# Shaping a minibinder against an archaeal acetyltransferase

The starting design is a helical minibinder of 79 residues, modelled against ribosomal protein S18-alanine N-acetyltransferase from Methanobacteriales.

Target: MIIREFKPQDLKRVLEIEKASFRDPYPANLLRDIYNLGAGFLVAQEDGKVVGFIIFWIRFEDEGHIISLAVDKDYRRRGVGRELVRMTISIFEKFHIKNIKLEVRAENRVAISFYRSLGFREEKIIRDYYEDGEDAVVMTMDISEPGVKRRSAGADQLRSSLNQEES

Starting design: FSEILQGFMGNLVQKAKGEDLKAQKKFLKKLETMVKSYEEKLAGAGPSSETMKTRGFLEILQDAVAMVKKYIKESEEAQ

Modelled complex:
Amino acid sequence: MIIREFKPQDLKRVLEIEKASFRDPYPANLLRDIYNLGAGFLVAQEDGKVVGFIIFWIRFEDEGHIISLAVDKDYRRRGVGRELVRMTISIFEKFHIKNIKLEVRAENRVAISFYRSLGFREEKIIRDYYEDGEDAVVMTMDISEPGVKRRSAGADQLRSSLNQEES
Amino acid sequence: FSEILQGFMGNLVQKAKGEDLKAQKKFLKKLETMVKSYEEKLAGAGPSSETMKTRGFLEILQDAVAMVKKYIKESEEAQ
Repeated sequence: MIIREFKPQDLKRVLEIEKASFRDPYPANLLRDIYNLGAGFLVAQEDGKVVGFIIFWIRFEDEGHIISLAVDKDYRRRGVGRELVRMTISIFEKFHIKNIKLEVRAENRVAISFYRSLGFREEKIIRDYYEDGEDAVVMTMDISEPGVKRRSAGADQLRSSLNQEES
Repeated sequence: FSEILQGFMGNLVQKAKGEDLKAQKKFLKKLETMVKSYEEKLAGAGPSSETMKTRGFLEILQDAVAMVKKYIKESEEAQ
């Protein structure tokens, strides 16, 4: 699996994943404008194709915001989403960001559990946030203290293994 | 890592801090045009999934405008 920057030729595949993942997918023109404004836009590539993506932004020079994250259904539960978020956290740390924020549908227990396992916590609920009246759960993660203890055991093992093999 | 960091370092808003005043003003004009376009698209629109995401992006654009205006003011004071 390779995590790399989004390229314009990836747009069609990203839209396919977005449409399959969400009831309210981003329209193509909006994703293009987000990319052209210079938002963080990463893709996960496996078997020669894009299988997941993450879009993020830095607000007011001190807050990271995850705008969208999706993984192809046939590639879920393989750590694709986890690696995309870990790379994004690493980027935010290099920009000295101290806090990361996102919104998820309150009924999306899978996504809430996923982000909690990465160190996010539920901060508050915004009622009637989505067009269909569903609430949003605002989740945040404090990353002002960079440390390996906040990473999962799998990530720590991977880093140690890579350091030994790359020397 | 290096390629990903280099790509993100190409963020136009953060890069504008290092540009000269003329380039900063040109970029600000581009952002304000985009803000106006999205404000017009949302005028009179009721809540929907598309309008919610469009409003979120408009907030990002407005944040970018405010930051570039700050950089321009700093550049003018440095001259």

The binder rests mainly on two helices. Helix 1 sets Ile4 and Phe8 against a largely hydrophobic target patch that includes Leu42, Phe56, Ile91 and Phe95. Helix 4 lays Phe57, Ile60 and Leu61 along target Leu30, Ile34, Leu37 and Trp57, with salt bridges nearby.

All structures and outcomes here are computed, and none has been checked by experiment. Each mutant is compared with the template, the best design so far. Edits always refer to binder residues.

## 1. Glu50Val

Binder Glu50 lies in a loop and has no lasting contact with the target. Its replacement is predicted to be neutral, so the template stays. Valine reaches target Pro27 while binder Lys53 leaves target Pro25, perhaps an even trade.

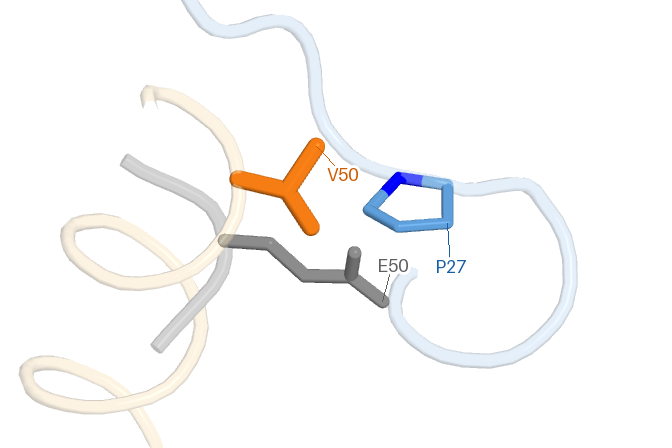
Glu50Val is shown beside target Pro27, with the old side chain gray, the new one orange and the target blue. These views use one predicted model apiece and draw its polar contacts as dashes; the text goes by what most predictions agree on, which may be fewer bonds.

## 2. Lys53Leu/Ile60Gly/Asp63Ala

On helix 4, Lys53 forms salt bridges with target Glu18 and Asp24, Ile60 rests on target Trp57 and Ile67, and Asp63 meets target Phe60. The mutant is predicted to be deleterious. It cannot be placed reliably, so its contacts are unknown. Lost charge pairing, lost packing and a flexible glycine within a helix could all contribute.

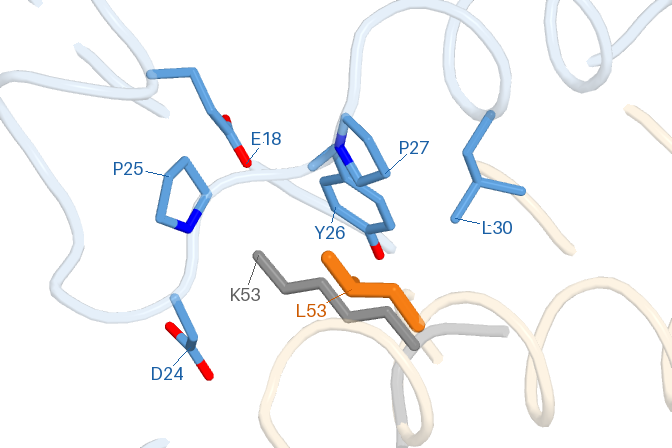
Lys53Leu is overlaid on the template's pose near target Glu18, Asp24 and Tyr26.

## 3. Met52Leu/Gly56Ile/Glu59Asp

Along the same helix, Met52 grazes target Tyr129, Gly56 has no regular partner, and Glu59 pairs with target Arg59. These edits are predicted to be beneficial, and all three enter the template.

Leu52 lies against target Tyr129 and Tyr130, Ile56 brushes target Tyr26, Ile67 and Tyr129, and the shorter Asp59 hardly reaches the arginine. Binder Met9 also gains a backbone hydrogen bond to target Gly38. Added nonpolar contact plausibly outweighs the lost salt bridge, though no single edit can take the credit.

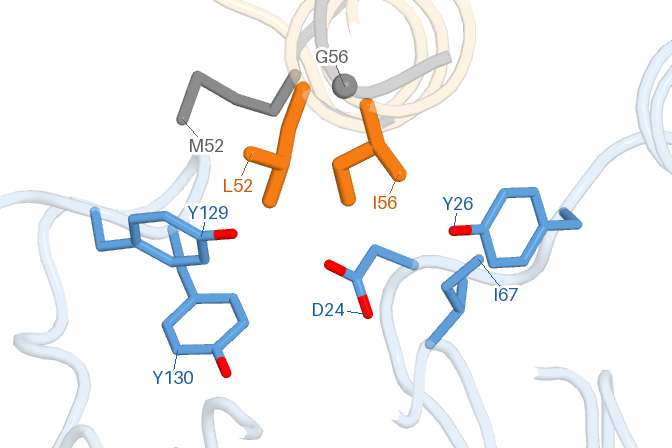
Met52Leu and Gly56Ile appear with target Tyr26, Ile67, Tyr129 and Tyr130.

## 4. Leu5Arg/Ser49Ala/Ala64Leu

Leu5 on helix 1 touches target Ile91, Lys94 and Phe95. Loop residue Ser49 meets target Asp24 and Glu131, and Ala64 on helix 4 faces target Leu37. The prediction is strongly deleterious.

Of those target partners, Arg5 keeps only Lys94 and Ala49 only Asp24. Leu64 moves onto target Trp57, which loses contacts with binder Phe8, Met9 and Asp63. Charge may suit the hydrophobic patch poorly, and the larger leucine may crowd the tryptophan.

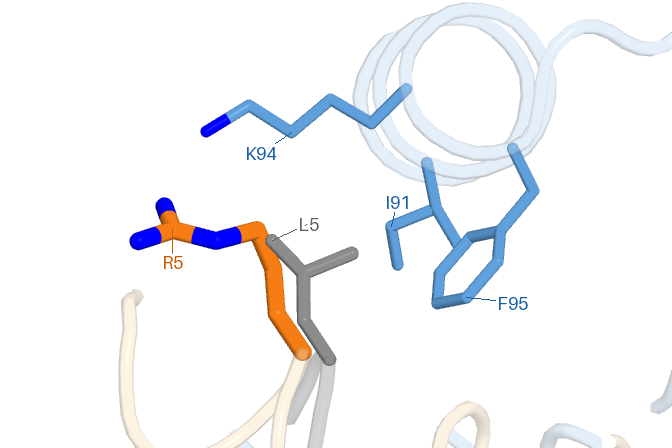
Leu5Arg is shown with target Ile91, Lys94 and Phe95.

## 5. Asn11Ser

Asn11, in the loop after helix 1, only skims target Asn36. Shortening it is predicted to be deleterious. Serine instead lies loosely by target Ile58, Arg59 and Phe60, and hydrogen bonds to target Gly38 and Trp57 disappear elsewhere. Its own contacts explain little, so the effect may act through loop shape.

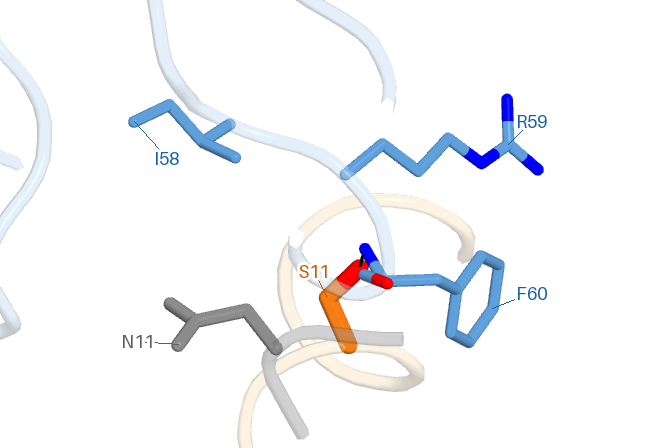
Asn11Ser appears near target Ile58, Arg59 and Phe60, with the old binder overlaid on the new pose.

## 6. Ile60Met

Ile60 on helix 4 contacts target Leu37, Trp57 and Ile67. Methionine here is predicted to be beneficial and is carried forward. It retains target Leu37 and Trp57 and reaches Ile34, while binder Ile56 settles onto target Ile67. A flexible, unbranched side chain probably follows this hydrophobic surface better.

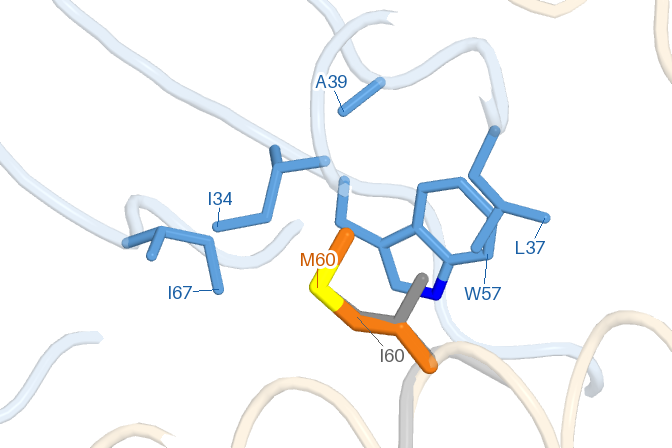
Ile60Met is shown among target Ile34, Leu37, Trp57 and Ile67.

## 7. Ser49Asp/Asp59Leu/Met60Glu

Binder Ser49 adjoins target Asp24 and Glu131, Asp59 lightly touches target Arg59, and Met60 covers target Ile34, Leu37 and Trp57. This combination is predicted to be strongly deleterious.

The binder shifts. Glu60 bonds with target Trp57 and Arg59 but abandons the two aliphatic residues, and Leu59 finds no stable partner. Asp49 pairs with target Arg105 yet approaches the like-charged target Asp132. The new salt bridges apparently cannot repay the lost packing and added repulsion.

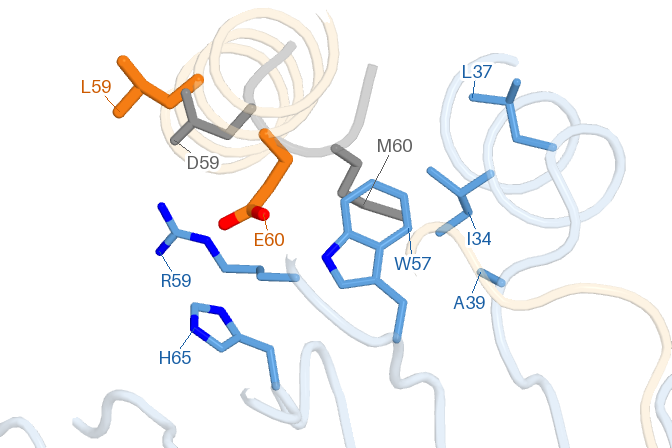
Met60Glu and Asp59Leu appear with target Ile34, Leu37, Trp57 and Arg59.

## 8. Ile4Asp/Leu12Tyr/Ala66Lys

Ile4 on helix 1 sits against target Arg4, Leu42 and Ile91. Loop residue Leu12 touches target Trp57, and Ala66 on helix 4 touches target Phe60. Together the edits are predicted to be deleterious. Tyr12 and Lys66 keep those partners, whereas Asp4 merely grazes target Glu5. Trading hydrophobic packing for an acid beside another acid is a likely cost.

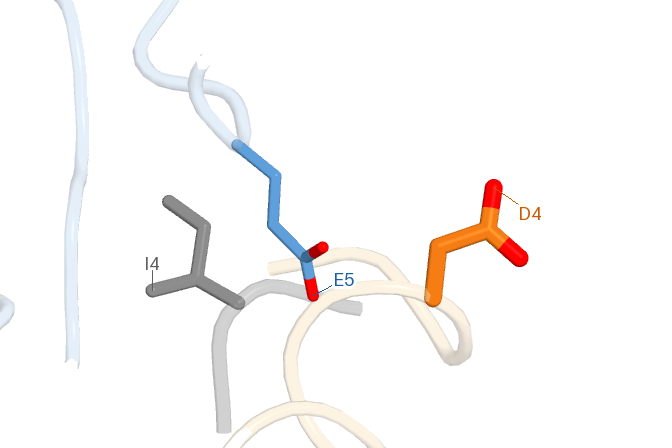
Ile4Asp is shown by target Glu5, with the old binder overlaid on the new pose.

## 9. Phe8Asp

Phe8 on helix 1 nestles among target residues including Phe56, Ile58, Ile91 and Phe95. Aspartate is predicted to be deleterious. It makes only glancing contact with target Lys94 and Phe95, and the binder moves. A small charged group presumably cannot fill the ring's place, and it is costly to strip of water.

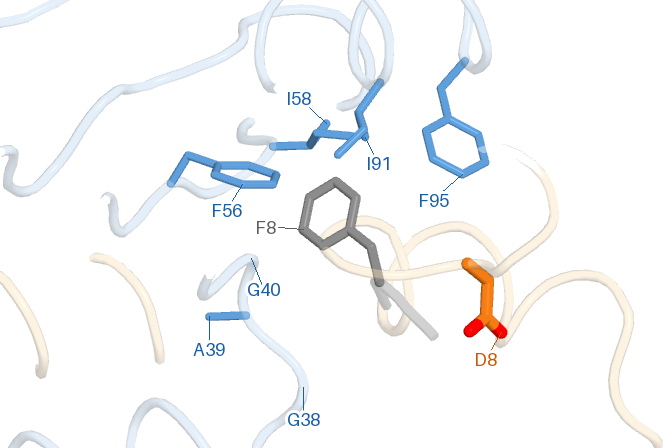
Phe8Asp appears with target Phe56, Ile58, Ile91 and Phe95.

## 10. Leu52Val

Leu52, near the start of helix 4, leans on target Tyr129 and Tyr130. The predicted effect is neutral, and the template keeps leucine. Valine touches both rings too, suggesting that either aliphatic side chain suffices.

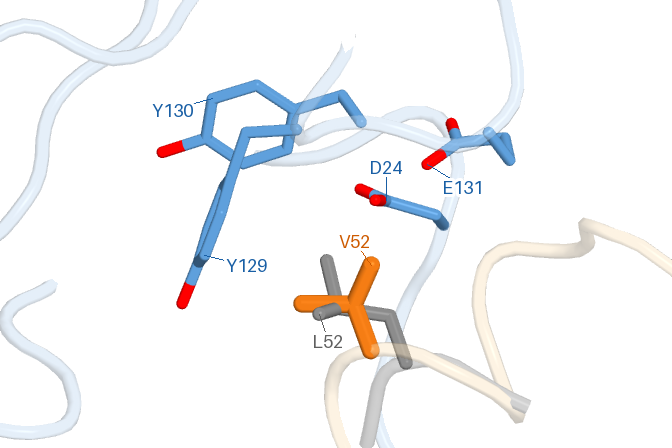
Leu52Val is shown beside target Tyr129 and Tyr130.

## 11. Ile4Leu/Leu52Phe/Leu61Asn

Binder Ile4 contacts target Arg4, Leu42 and Ile91, Leu52 meets the tyrosine pair, and Leu61 on helix 4 rests on target Leu37. This mutant is predicted to be deleterious.

Leu4 exchanges target Leu42 and Ile91 for Met87, and polar Asn61 scarcely reaches target Leu37. Phe52 keeps the tyrosines and adds a backbone hydrogen bond to target Glu131. The contacts point toward positions 4 and 61, without isolating either.

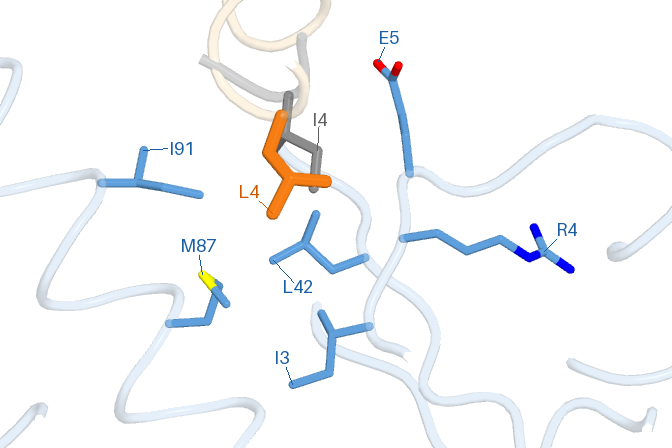
Ile4Leu appears among target Arg4, Leu42, Met87 and Ile91.

## 12. Met9Val/Ser49Lys/Leu52Trp

Met9 on helix 1 touches target Trp57 and shares a backbone hydrogen bond with target Gly38. Binder Ser49 meets target Asp24 and Glu131, and Leu52 the tyrosines. Changing all three is predicted to be deleterious.

Val9 turns to target Phe95, Lys49 only brushes target Glu131, and Trp52 keeps the tyrosines while adding target Glu165. Binder Phe8 and Asp63 lose some aromatic neighbours, but the contacts identify no single cause.

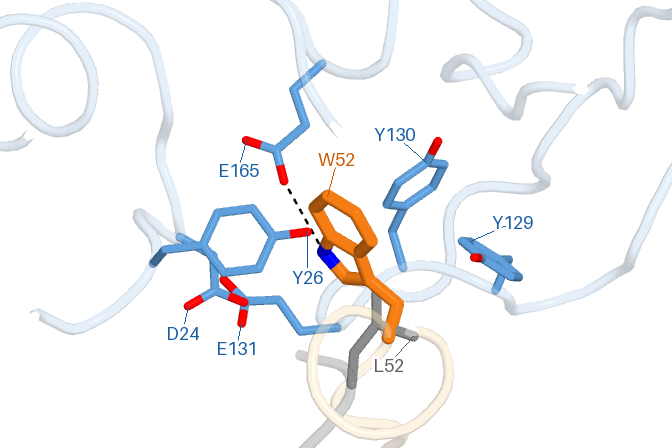
Leu52Trp is shown with target Tyr129, Tyr130 and Glu165.

## 13. Phe8Gln/Ile56Val/Ala66Gly

Binder Phe8 occupies its hydrophobic patch, while on helix 4 Ile56 meets target Ile67 and Ala66 meets target Phe60. The set is predicted to be deleterious. Gln8 holds only target Phe56, and the smaller Val56 and Gly66 make faint contact. Reduced nonpolar packing is the probable reason, consistent with Phe8Asp.

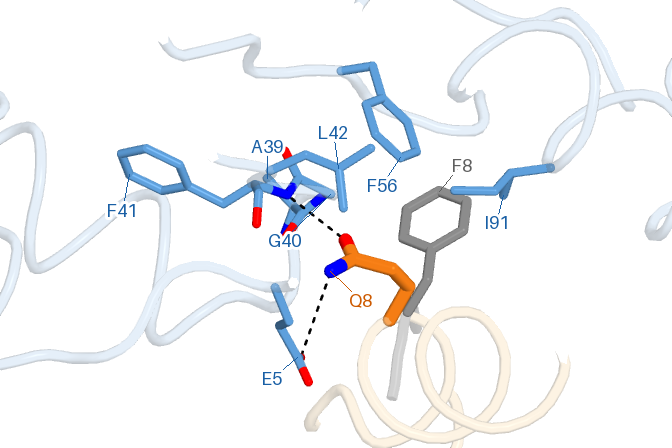
Phe8Gln appears with target Ala39, Gly40, Phe56 and Ile91.

## 14. Phe1Ser/Met9Glu/Leu12Gly

The binder's terminal Phe1 lies on target Met87, Ser90 and Lys94. Binder Met9 and Leu12 both touch target Trp57, and Met9 bonds to the backbone of target Gly38. The mutant is predicted to be beneficial and becomes the template.

Ser1 has no persistent contact, Glu9 lies against target Phe95, and Gly12 skims target Asn36 to Gly38. Nearby, binder Asn11 and Val13 gain hydrogen bonds to the backbones of target Tyr35 and Leu37, respectively. Glycine may let the loop bend into this arrangement, although the three edits are not tested separately.

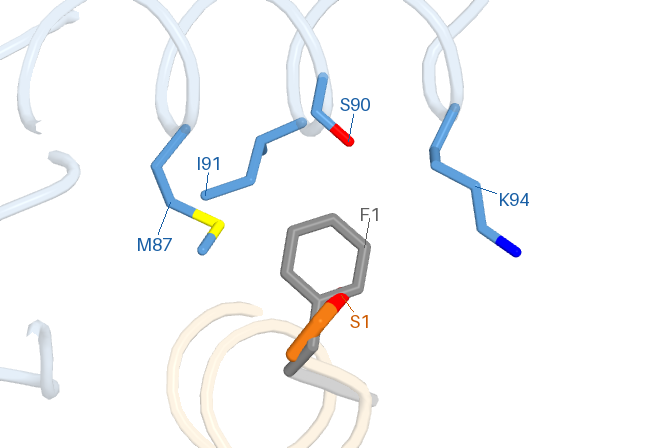
Phe1Ser is shown with target Met87, Ser90, Ile91 and Lys94.

## 15. Leu61Met

Leu61 on helix 4 contacts target Leu37. The swap is predicted to be strongly deleterious. Methionine still touches that leucine, so local contacts do not explain the result. Farther away, binder Ile4 loses target Leu42 and binder Phe8 loses target Ala39 and Ile58, which may mean that helix 1 sits less well.

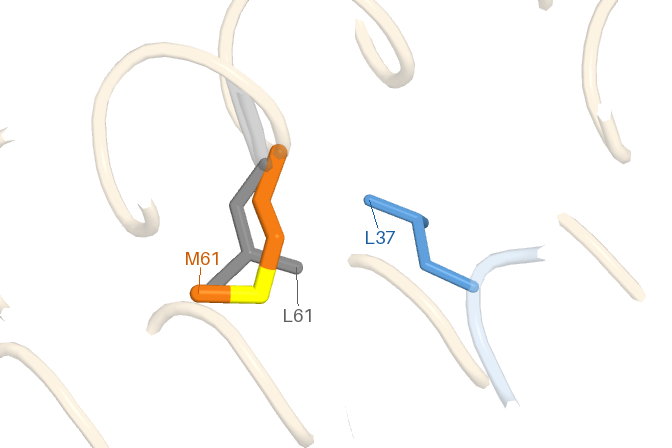
Leu61Met appears beside target Leu37.

## The final design and what the target favors

Mutant 14 is the best design, with a confidently modelled interface that is predicted to be far better than the starting one. It carries Phe1Ser/Met9Glu/Leu12Gly/Met52Leu/Gly56Ile/Glu59Asp/Ile60Met.

Final design: SSEILQGFEGNGVQKAKGEDLKAQKKFLKKLETMVKSYEEKLAGAGPSSETLKTRIFLDMLQDAVAMVKKYIKESEEAQ

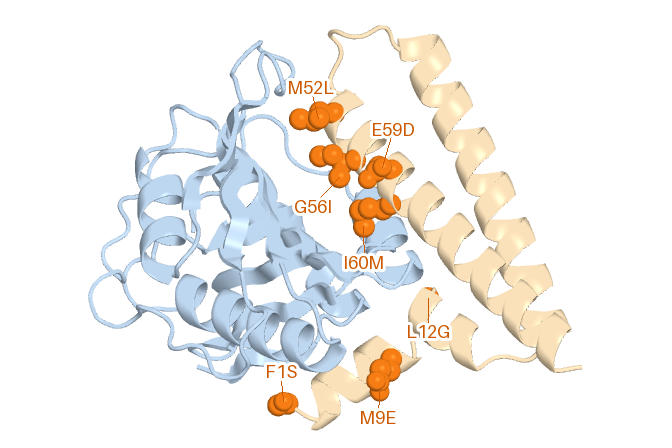
The final complex shows the target in pale blue and the binder in pale orange, with side chains that differ from the start as orange spheres.

The predictions favor two hydrophobic anchors on the binder. Helix 1 does best with isoleucine at 4, leucine at 5 and phenylalanine at 8, facing the target patch around Leu42, Phe56 and Phe95. Helix 4 does best with methionine at 60 and leucine at 61, which join the unedited Phe57 over target Ile34, Leu37 and Trp57.

Around these anchors, the predictions favor leucine or valine at binder position 52 against the target's tyrosine pair, and a loop with Asn11 and Gly12 that hydrogen bonds to the target backbone. They disfavor charged or polar residues at the anchors, even when salt bridges result, although only position 8 shows this with a lone edit. Conservative swaps also need checking: methionine is predicted to help at 60 and to do considerable harm at 61.